The target is a tautomerase cis-CaaD-like domain-containing protein from Trichoderma.

Target sequence: MPLYEVQHYIPLSLEERNKFAKEITRIHTREFITPSLFVNVQFTELKEGSSFIAGEEEKTNRVIAFLRGGPRTREQFVDVTKQVKKAWDEIMNEGKAVWGERQLSLVGVIDGLAGGLEHDFVAPEAGKDVAWLKNHKSDFQKLASEGNNLFVGILQEMQNREDLVAKLQQD

Starting binder sequence: ELDEFQRLSIAEREAAYLQARDDPEFRAFAARVEASGGRESGYNGDPVRVYEDFLIRRHREREAAAQ

Modelled complex:
Amino acid sequence: MPLYEVQHYIPLSLEERNKFAKEITRIHTREFITPSLFVNVQFTELKEGSSFIAGEEEKTNRVIAFLRGGPRTREQFVDVTKQVKKAWDEIMNEGKAVWGERQLSLVGVIDGLAGGLEHDFVAPEAGKDVAWLKNHKSDFQKLASEGNNLFVGILQEMQNREDLVAKLQQD
Amino acid sequence: ELDEFQRLSIAEREAAYLQARDDPEFRAFAARVEASGGRESGYNGDPVRVYEDFLIRRHREREAAAQ
Repeated sequence: MPLYEVQHYIPLSLEERNKFAKEITRIHTREFITPSLFVNVQFTELKEGSSFIAGEEEKTNRVIAFLRGGPRTREQFVDVTKQVKKAWDEIMNEGKAVWGERQLSLVGVIDGLAGGLEHDFVAPEAGKDVAWLKNHKSDFQKLASEGNNLFVGILQEMQNREDLVAKLQQD
Repeated sequence: ELDEFQRLSIAEREAAYLQARDDPEFRAFAARVEASGGRESGYNGDPVRVYEDFLIRRHREREAAAQ
């Protein structure tokens, strides 16, 4: 966790989806200092008749993010929404704020996800990530040694990503 | 410099990385990251994120030296 769901009318190339998913992951992990393995991004194509604003059909795009509950602040969530909107404009619209079918008209955060199970790990509350990572490091090492590239990735991040490393070195 | 980098657009961060990629200090940092593992699911396979991380490390080192 989190899950960022991109609900889109406009067709998105694999290159555009890759760029947006990577940037969402950067935004989230930098804001909250969490490993990238648990940032999920899903793209959902919307059909005609799927989206209404003020009672009228409006073919616009959205991102809804589902985040863990904990001590995170409204200001942090607002910062995330602004950065996601900026990333959409940069990737999809040449840096321009646009109206209509290419618009990202809503970026929302729903916090308070009460629980989660990811890759058979019970997710921690937001803010308890460091202790949780330390407690499960040997489990990650076992999965990596068995050839699971996701857990090779989390171990590399825990060893090398400086903002996360700094957090892991604090008690 | 870290704060400035983090306010840049995606394209501007990429451009900053390209200007700095031959810097000996960054190259040494990047070599240590590369040596730590193979193919990655985002971080080590994204040189612009690695460069941002270098700036974070340098920022931390400057703060430590100033105390």

Every structure and outcome described here is a computed prediction, not a laboratory measurement.

The first variant carries E52Y, in helix 4 of the binder, where the glutamate forms salt bridges with target R26 and R30 and rests against R30. The mutation is predicted to be strongly deleterious, and the starting design remains the baseline. The variant cannot be placed on the target with confidence, so no contacts can be assigned to Y52. A bulky, uncharged ring is presumably a poor substitute for a carboxylate beside these arginines.

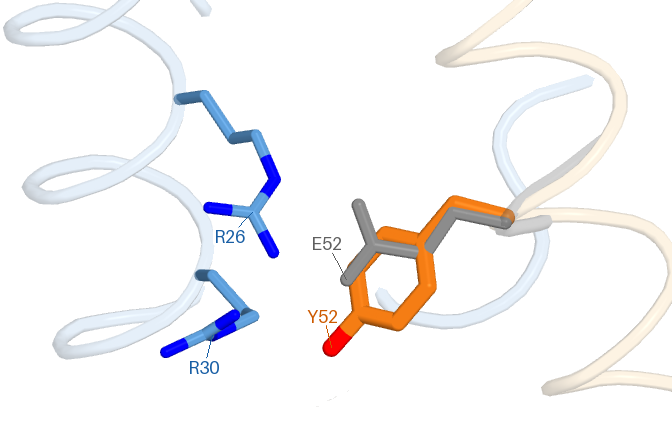
E52Y, overlaid on the baseline pose beside target R26 and R30, with the old side chain in gray, the new one in orange and target residues in blue. Only one of the repeated predictions is pictured each time, with dashes for its possible hydrogen bonds; the discussion ignores those that don't recur across predictions.

In helix 3, S36N replaces a binder serine that hydrogen bonds to target N160. This change is predicted to be beneficial and enters the baseline. N36 keeps the hydrogen bond, while elsewhere binder N44 settles against target Q156, and binder D53 gains a salt bridge with target R30 and escapes the nearby negative charge of target E162. The longer amide may preserve the local bond while letting the binder sit in a way that pairs charges better.

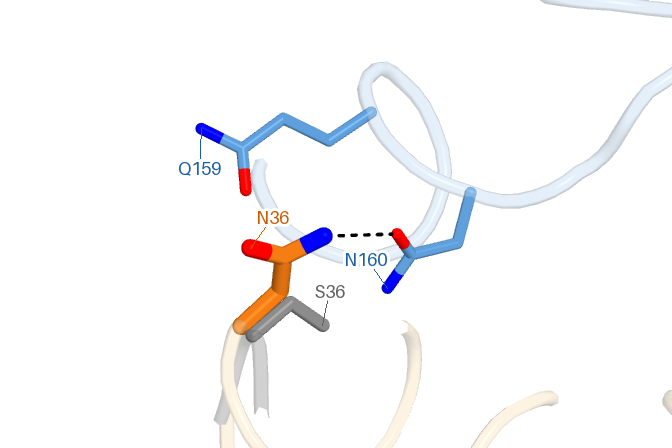
Binder mutation S36N, with target Q159 and N160.

Binder R60, in helix 4, forms a salt bridge with target E162 and lies against target A166. Its mutation to glutamine, R60Q, is predicted to be deleterious and is not retained. Q60 only grazes those residues, and binder N44 loses its packing against target Q156. The shorter, neutral side chain probably lacks both the reach and the charge that suit this acidic part of the target.

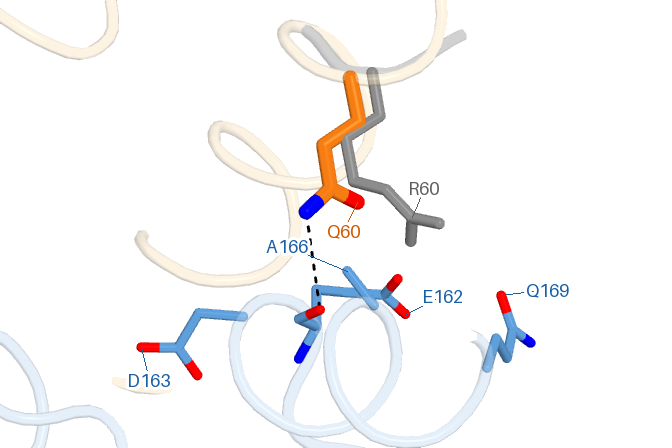
R60Q, with target E162, D163, A166 and Q169.

E52N puts a small amide in place of the helix 4 glutamate paired with target R26 and R30. The predicted effect is strongly deleterious, so the baseline keeps E52. As with tyrosine, no reliable arrangement of the complex emerges. That a small polar residue fares as poorly as a large aromatic one suggests that the lost negative charge matters more than added bulk.

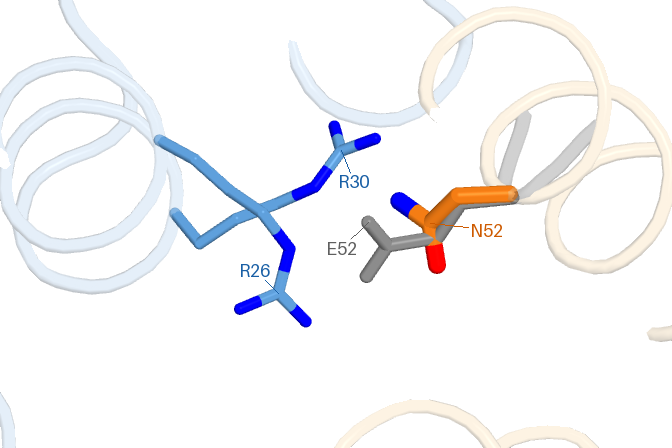
E52N, overlaid on the baseline pose, with target R26 and R30.

In the binder loop between helices 3 and 4, Y43D removes a tyrosine that lies against target E157, N160 and R161 and hydrogen bonds to the N160 backbone. The mutation is predicted to be neutral, and the baseline is unchanged. D43 makes only glancing contact with target K22, T25 and S36, and binder N44 no longer rests on target Q156. At this stage the contacts of the ring appear to be dispensable.

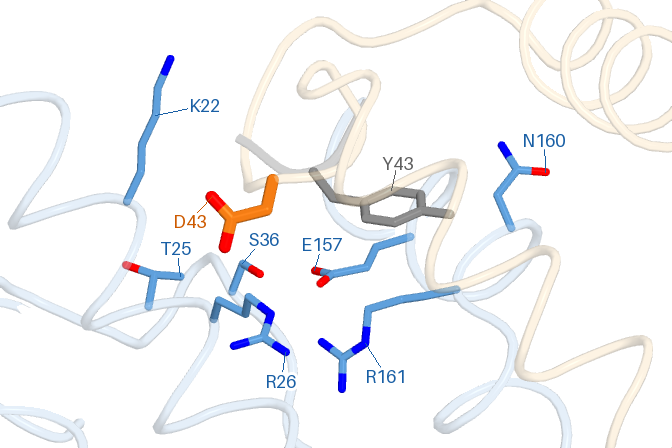
Y43D, with target K22, T25, R26, S36, E157, N160 and R161.

The next variant combines N44H in the loop with R49V in helix 4. Binder N44 touches and hydrogen bonds to target Q156. Binder R49 lies against target R26 and hydrogen bonds to target T29 and S36, but sits near the positive charges of target R30 and R161. Together the mutations are predicted to be beneficial, and both are carried forward. H44 meets target E157, and V49 only brushes target R30. Binder Y43 shifts its packing from target E157 and N160 to target T25, R26 and S36, while binder I10 loses contact with target A87. Removing the arginine may relieve repulsion and make room for the tyrosine, although neither mutation is tested alone and the gain cannot be assigned to either.

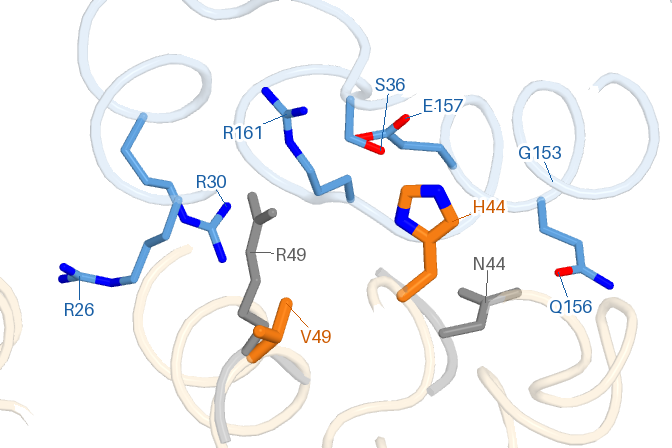
N44H and R49V, with target R26, R30, S36, G153, Q156, E157 and R161.

I10T alters helix 2, where the binder isoleucine nestles against target E23, E90 and I91 and makes a backbone hydrogen bond to E90. It is predicted to be strongly deleterious and is discarded. T10 keeps the backbone bond and adds another hydrogen bond to E90, but the packing disappears. The new polar contact apparently cannot compensate for the larger nonpolar surface of isoleucine.

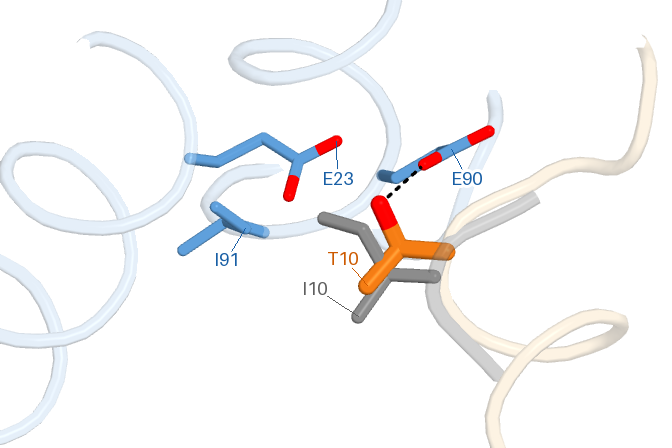
I10T, with target E23, E90 and I91.

Binder G42, in the loop, has no persistent contact with the target. The variant G42R is predicted to be beneficial and becomes the baseline. R42 itself only skims target L150, but its surroundings change: binder S41 now touches and hydrogen bonds to target Q156, and binder V33 gains a backbone hydrogen bond to target N160. Binder G37 loses its backbone bond to target Q156, and binder Y43 leaves target T25 and R26. The benefit is plausibly indirect, with replacement of a flexible glycine favoring a different loop conformation.

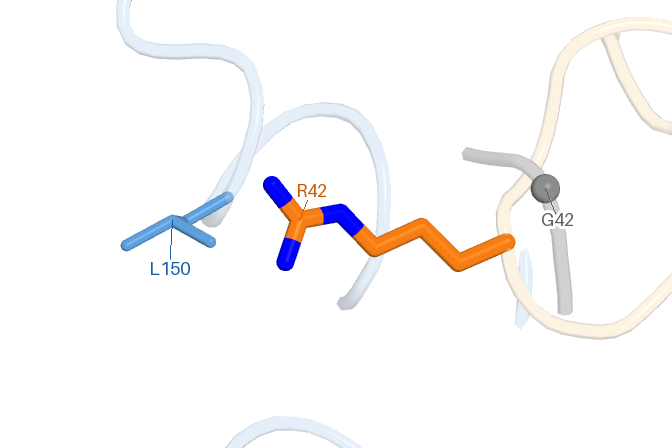
G42R, with target L150.

R39L exchanges a charge for a hydrophobic side chain at another binder loop position that lacks a steady target partner. The prediction is deleterious, and R39 stays. L39 also makes no lasting contact, yet hydrogen bonds are lost from binder V33 to target N160 and from binder S41 and H44 to target Q156. An effect on loop shape is possible, but direct contacts at this position offer no explanation.

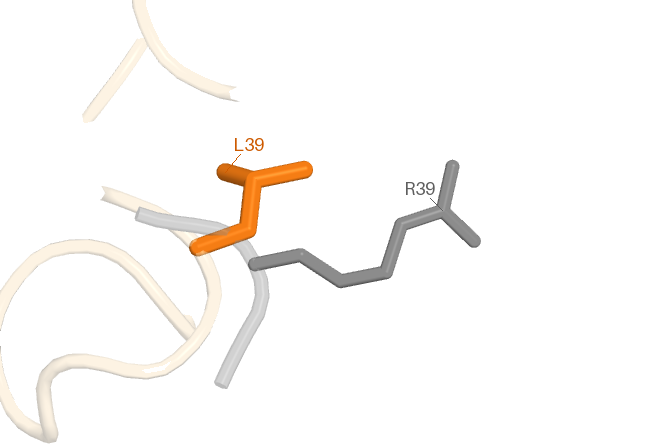
R39L, with no target residue near enough to draw.

In helix 2, R21Q neutralizes a binder arginine that has no consistent contact with the target. This variant is predicted to be deleterious and is set aside. Q21 is similarly unengaged, while binder V33 loses its backbone bond to target N160 and binder I56 parts from target R30. The contacts do not reveal how this position produces those changes.

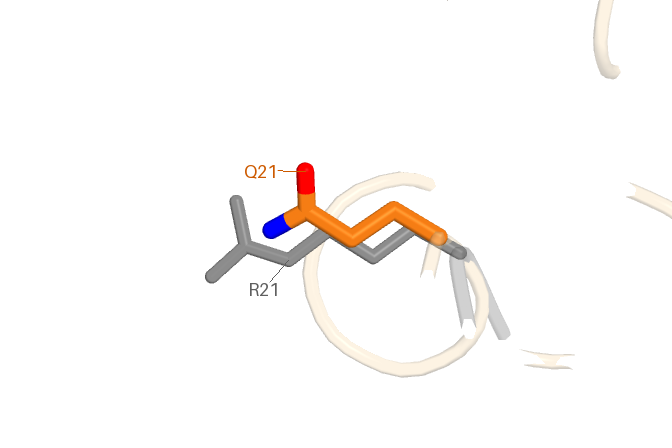
R21Q, with no target residue within drawing distance.

Binder I56, in helix 4, lies against target R30, E162 and D163. Introducing a carboxylate through I56E is predicted to be strongly deleterious, so the isoleucine is kept. E56 still touches the acidic residues but no longer contacts R30. Binder F29 and Y43 lose their packing against target E162 and T29, respectively, and the binder V33 backbone bond is lost. A negative charge is probably unwelcome beside target E162 and D163, where a nonpolar side chain can sit without repulsion.

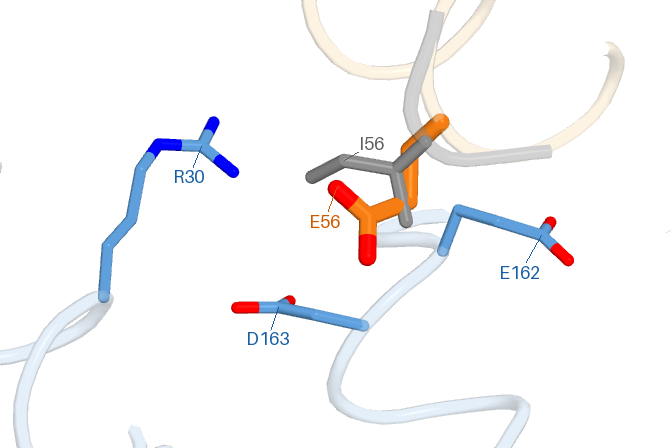
I56E, with target R30, E162 and D163.

E52P places proline in binder helix 4, at the glutamate that bridges target R26 and R30. The variant is predicted to be strongly deleterious and is not adopted. Once again, the model finds no trustworthy binding geometry. Proline may distort the helix, but the simplest explanation covering tyrosine, asparagine and proline is that none supplies a negative charge to the target arginines.

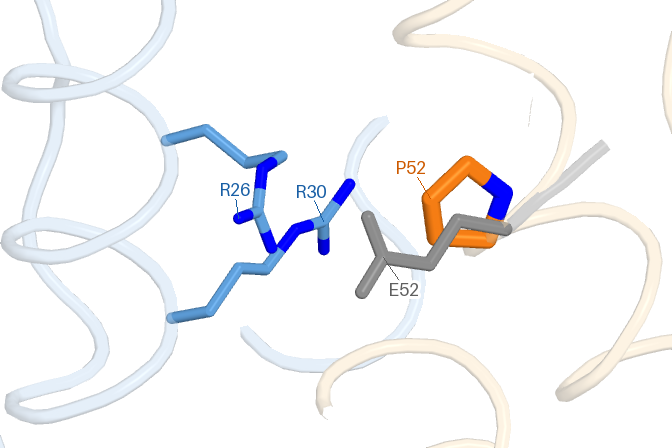
E52P, overlaid on the baseline pose, with target R26 and R30.

F29W enlarges an aromatic residue in binder helix 3 that rests against target E162. A strongly deleterious effect is predicted, leaving F29 in place. W29 loses that contact and makes only a marginal one with target N160. Hydrogen bonds from binder V33 to target N160 and binder S41 to target Q156 disappear, as does the packing of binder Y43 against target T29. The larger indole may not fit where the phenyl ring does, displacing neighboring parts of the interface.

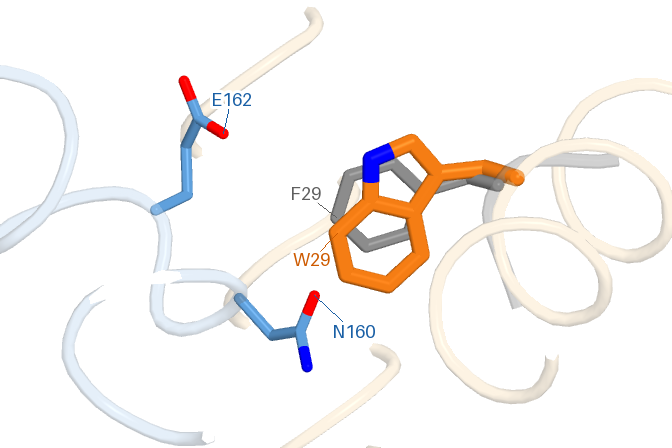
F29W, with target N160 and E162.

Another variant pairs R21Q in binder helix 2 with V48T in helix 4, neither position having a stable target contact. The combination is predicted to be deleterious, and neither mutation is kept. The new residues remain unengaged. Binder G37 gains a backbone hydrogen bond to target Q156, but binder H44 loses its hold on Q156 and binder V33 its bond to target N160. Because R21Q alone gives a similar outcome, there is no clear evidence that V48T either helps or harms.

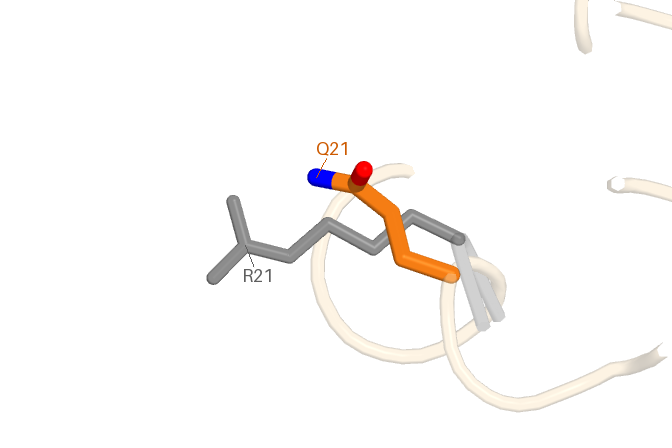
The R21Q site of the paired variant, with no target residue close enough to show.

D53E lengthens a binder helix 4 side chain by one methylene group. The aspartate forms a salt bridge with target R30, lies against target R161 and E162, hydrogen bonds to the E162 backbone and sits near the like charge of target D163. The mutation is predicted to be strongly deleterious and is rejected. E53 retains most of these interactions but loses the packing against E162. Binder I56 also separates from target R30 and D163, and the binder V33 backbone bond is lost. With charge conserved, the likely problem is length, which may prevent helix 4 from seating closely.

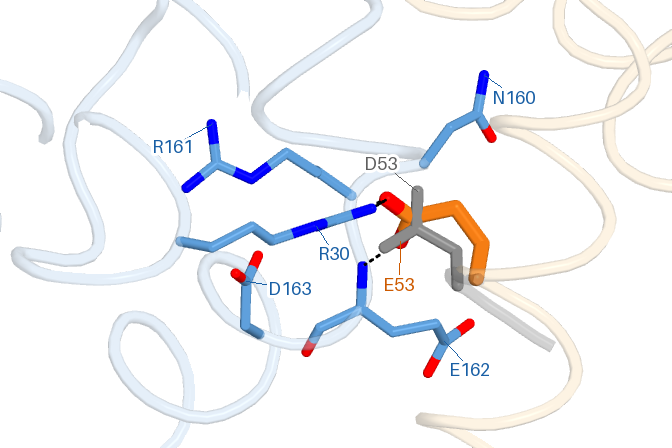
D53E, with target R30, N160, R161, E162 and D163.

In helix 3, binder V33 touches target N160 and makes a backbone hydrogen bond to it. V33L is predicted to be deleterious, and the baseline stands. L33 keeps the packing but not the bond. Although binder E40 gains contact with target V152, binder N36 loses its hydrogen bond to target N160 and binder S41 disengages from target Q156. The longer leucine may push these polar groups out of alignment.

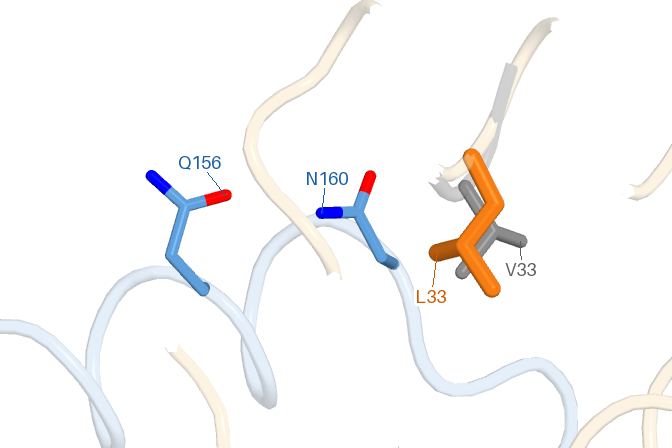
V33L, with target Q156 and N160.

R57I replaces a binder helix 4 arginine that lies along target E162 and forms a salt bridge with it. The outcome is predicted to be strongly deleterious, so R57 is retained. I57 preserves the packing without the salt bridge. The target E162 backbone now hydrogen bonds to binder R60 instead of binder D53, while binder V33 loses its bond to target N160 and binder Y43 its packing against target T29. As with R60Q, the result suggests that this part of the helix benefits from positive charge.

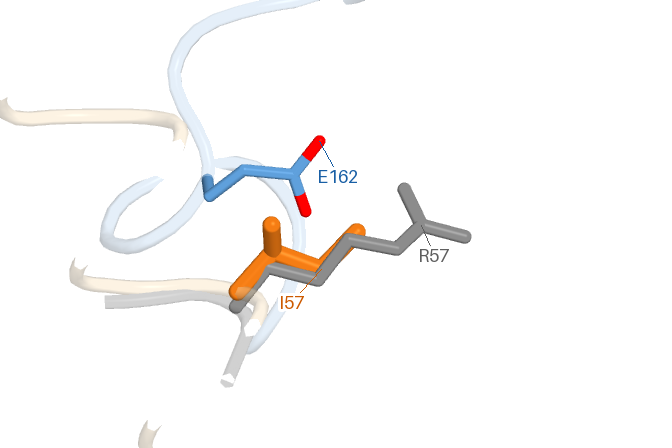
R57I, with target E162.

F29Y in binder helix 3 and I56A in helix 4 are introduced together. Both original residues contact target E162, and I56 also meets target R30 and D163. The pair is predicted to be strongly deleterious and is not carried forward. Y29 trades its packing for a hydrogen bond to the target N160 backbone, and A56 reaches only E162. Binder G37 gains a backbone bond to target Q156, but binder V33 loses its bond to target N160 and binder Y43 leaves target T29. Reduced nonpolar packing is a plausible cause, though the contributions of the mutations cannot be separated.

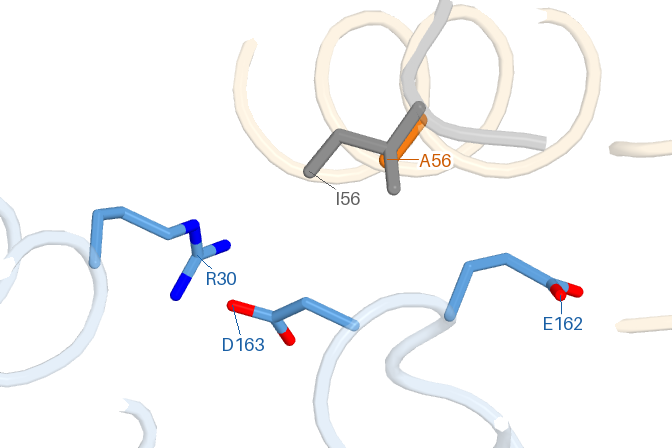
The I56A site of the paired variant, with target R30, E162 and D163.

G37H adds a side chain to a binder loop glycine that only lightly contacts target Q156. It is predicted to be strongly deleterious, and the glycine remains. H37 lies against target Q156 and N160, with a backbone hydrogen bond to the former and a hydrogen bond to the latter. However, binder V33 loses contact with N160, and binder Y43 loses its hydrogen bond to target T29. The histidine seems to make its contacts at the expense of existing ones, and it may also strain a turn that suits glycine.

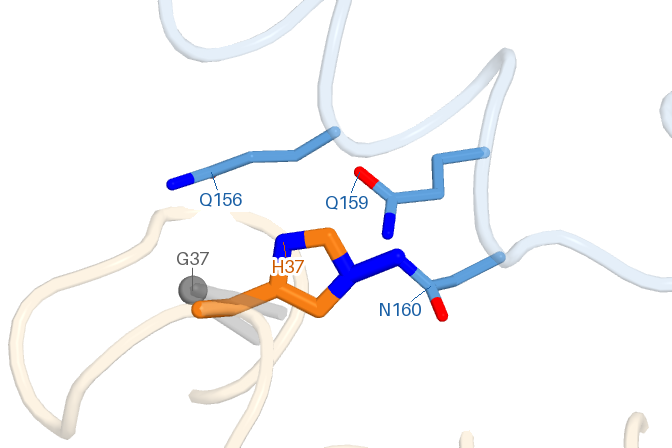
G37H, with target Q156, Q159 and N160.

The best design overall carries the binder mutations S36N, G42R, N44H and R49V. Together they are predicted to be strongly beneficial relative to the starting design, and the interface is modelled with confidence.

Final binder sequence: ELDEFQRLSIAEREAAYLQARDDPEFRAFAARVEANGGRESRYHGDPVVVYEDFLIRRHREREAAAQ

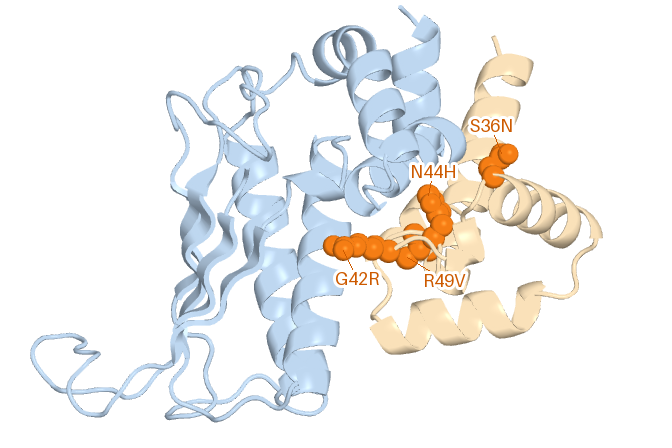
The whole final complex, with the target in pale blue, the binder in pale orange and side chains that differ from the start as orange spheres.

The predictions favor a binder whose helix 4 complements neighboring basic and acidic patches on the target. Binder E52 supplies negative charge to target R26 and R30, and binder D53 also pairs with R30, with aspartate preferred over the longer glutamate. Binder R57 and R60 supply positive charge to target E162. Around these pairs, nonpolar side chains of suitable size are favored: binder I56 against target R30, E162 and D163, binder F29 against target E162, the compact binder V33 against target N160, and binder I10 against target E23, E90 and I91.

Helix 3 and the following loop offer more room for predicted improvement. The favored arrangement has an amide at binder position 36 bonding to target Q159 and N160, arginine rather than glycine at binder position 42, and binder S41 and H44 engaging target Q156. The support for H44 comes only in combination with a small, uncharged residue at binder position 49, near the target arginines.

The predictions disfavor removing the paired charges, making binder position 10 polar or position 56 acidic, and introducing bulkier side chains at binder positions 29, 33 and 37. They also favor keeping binder R21 and R39, even though neither has a steady contact with the target.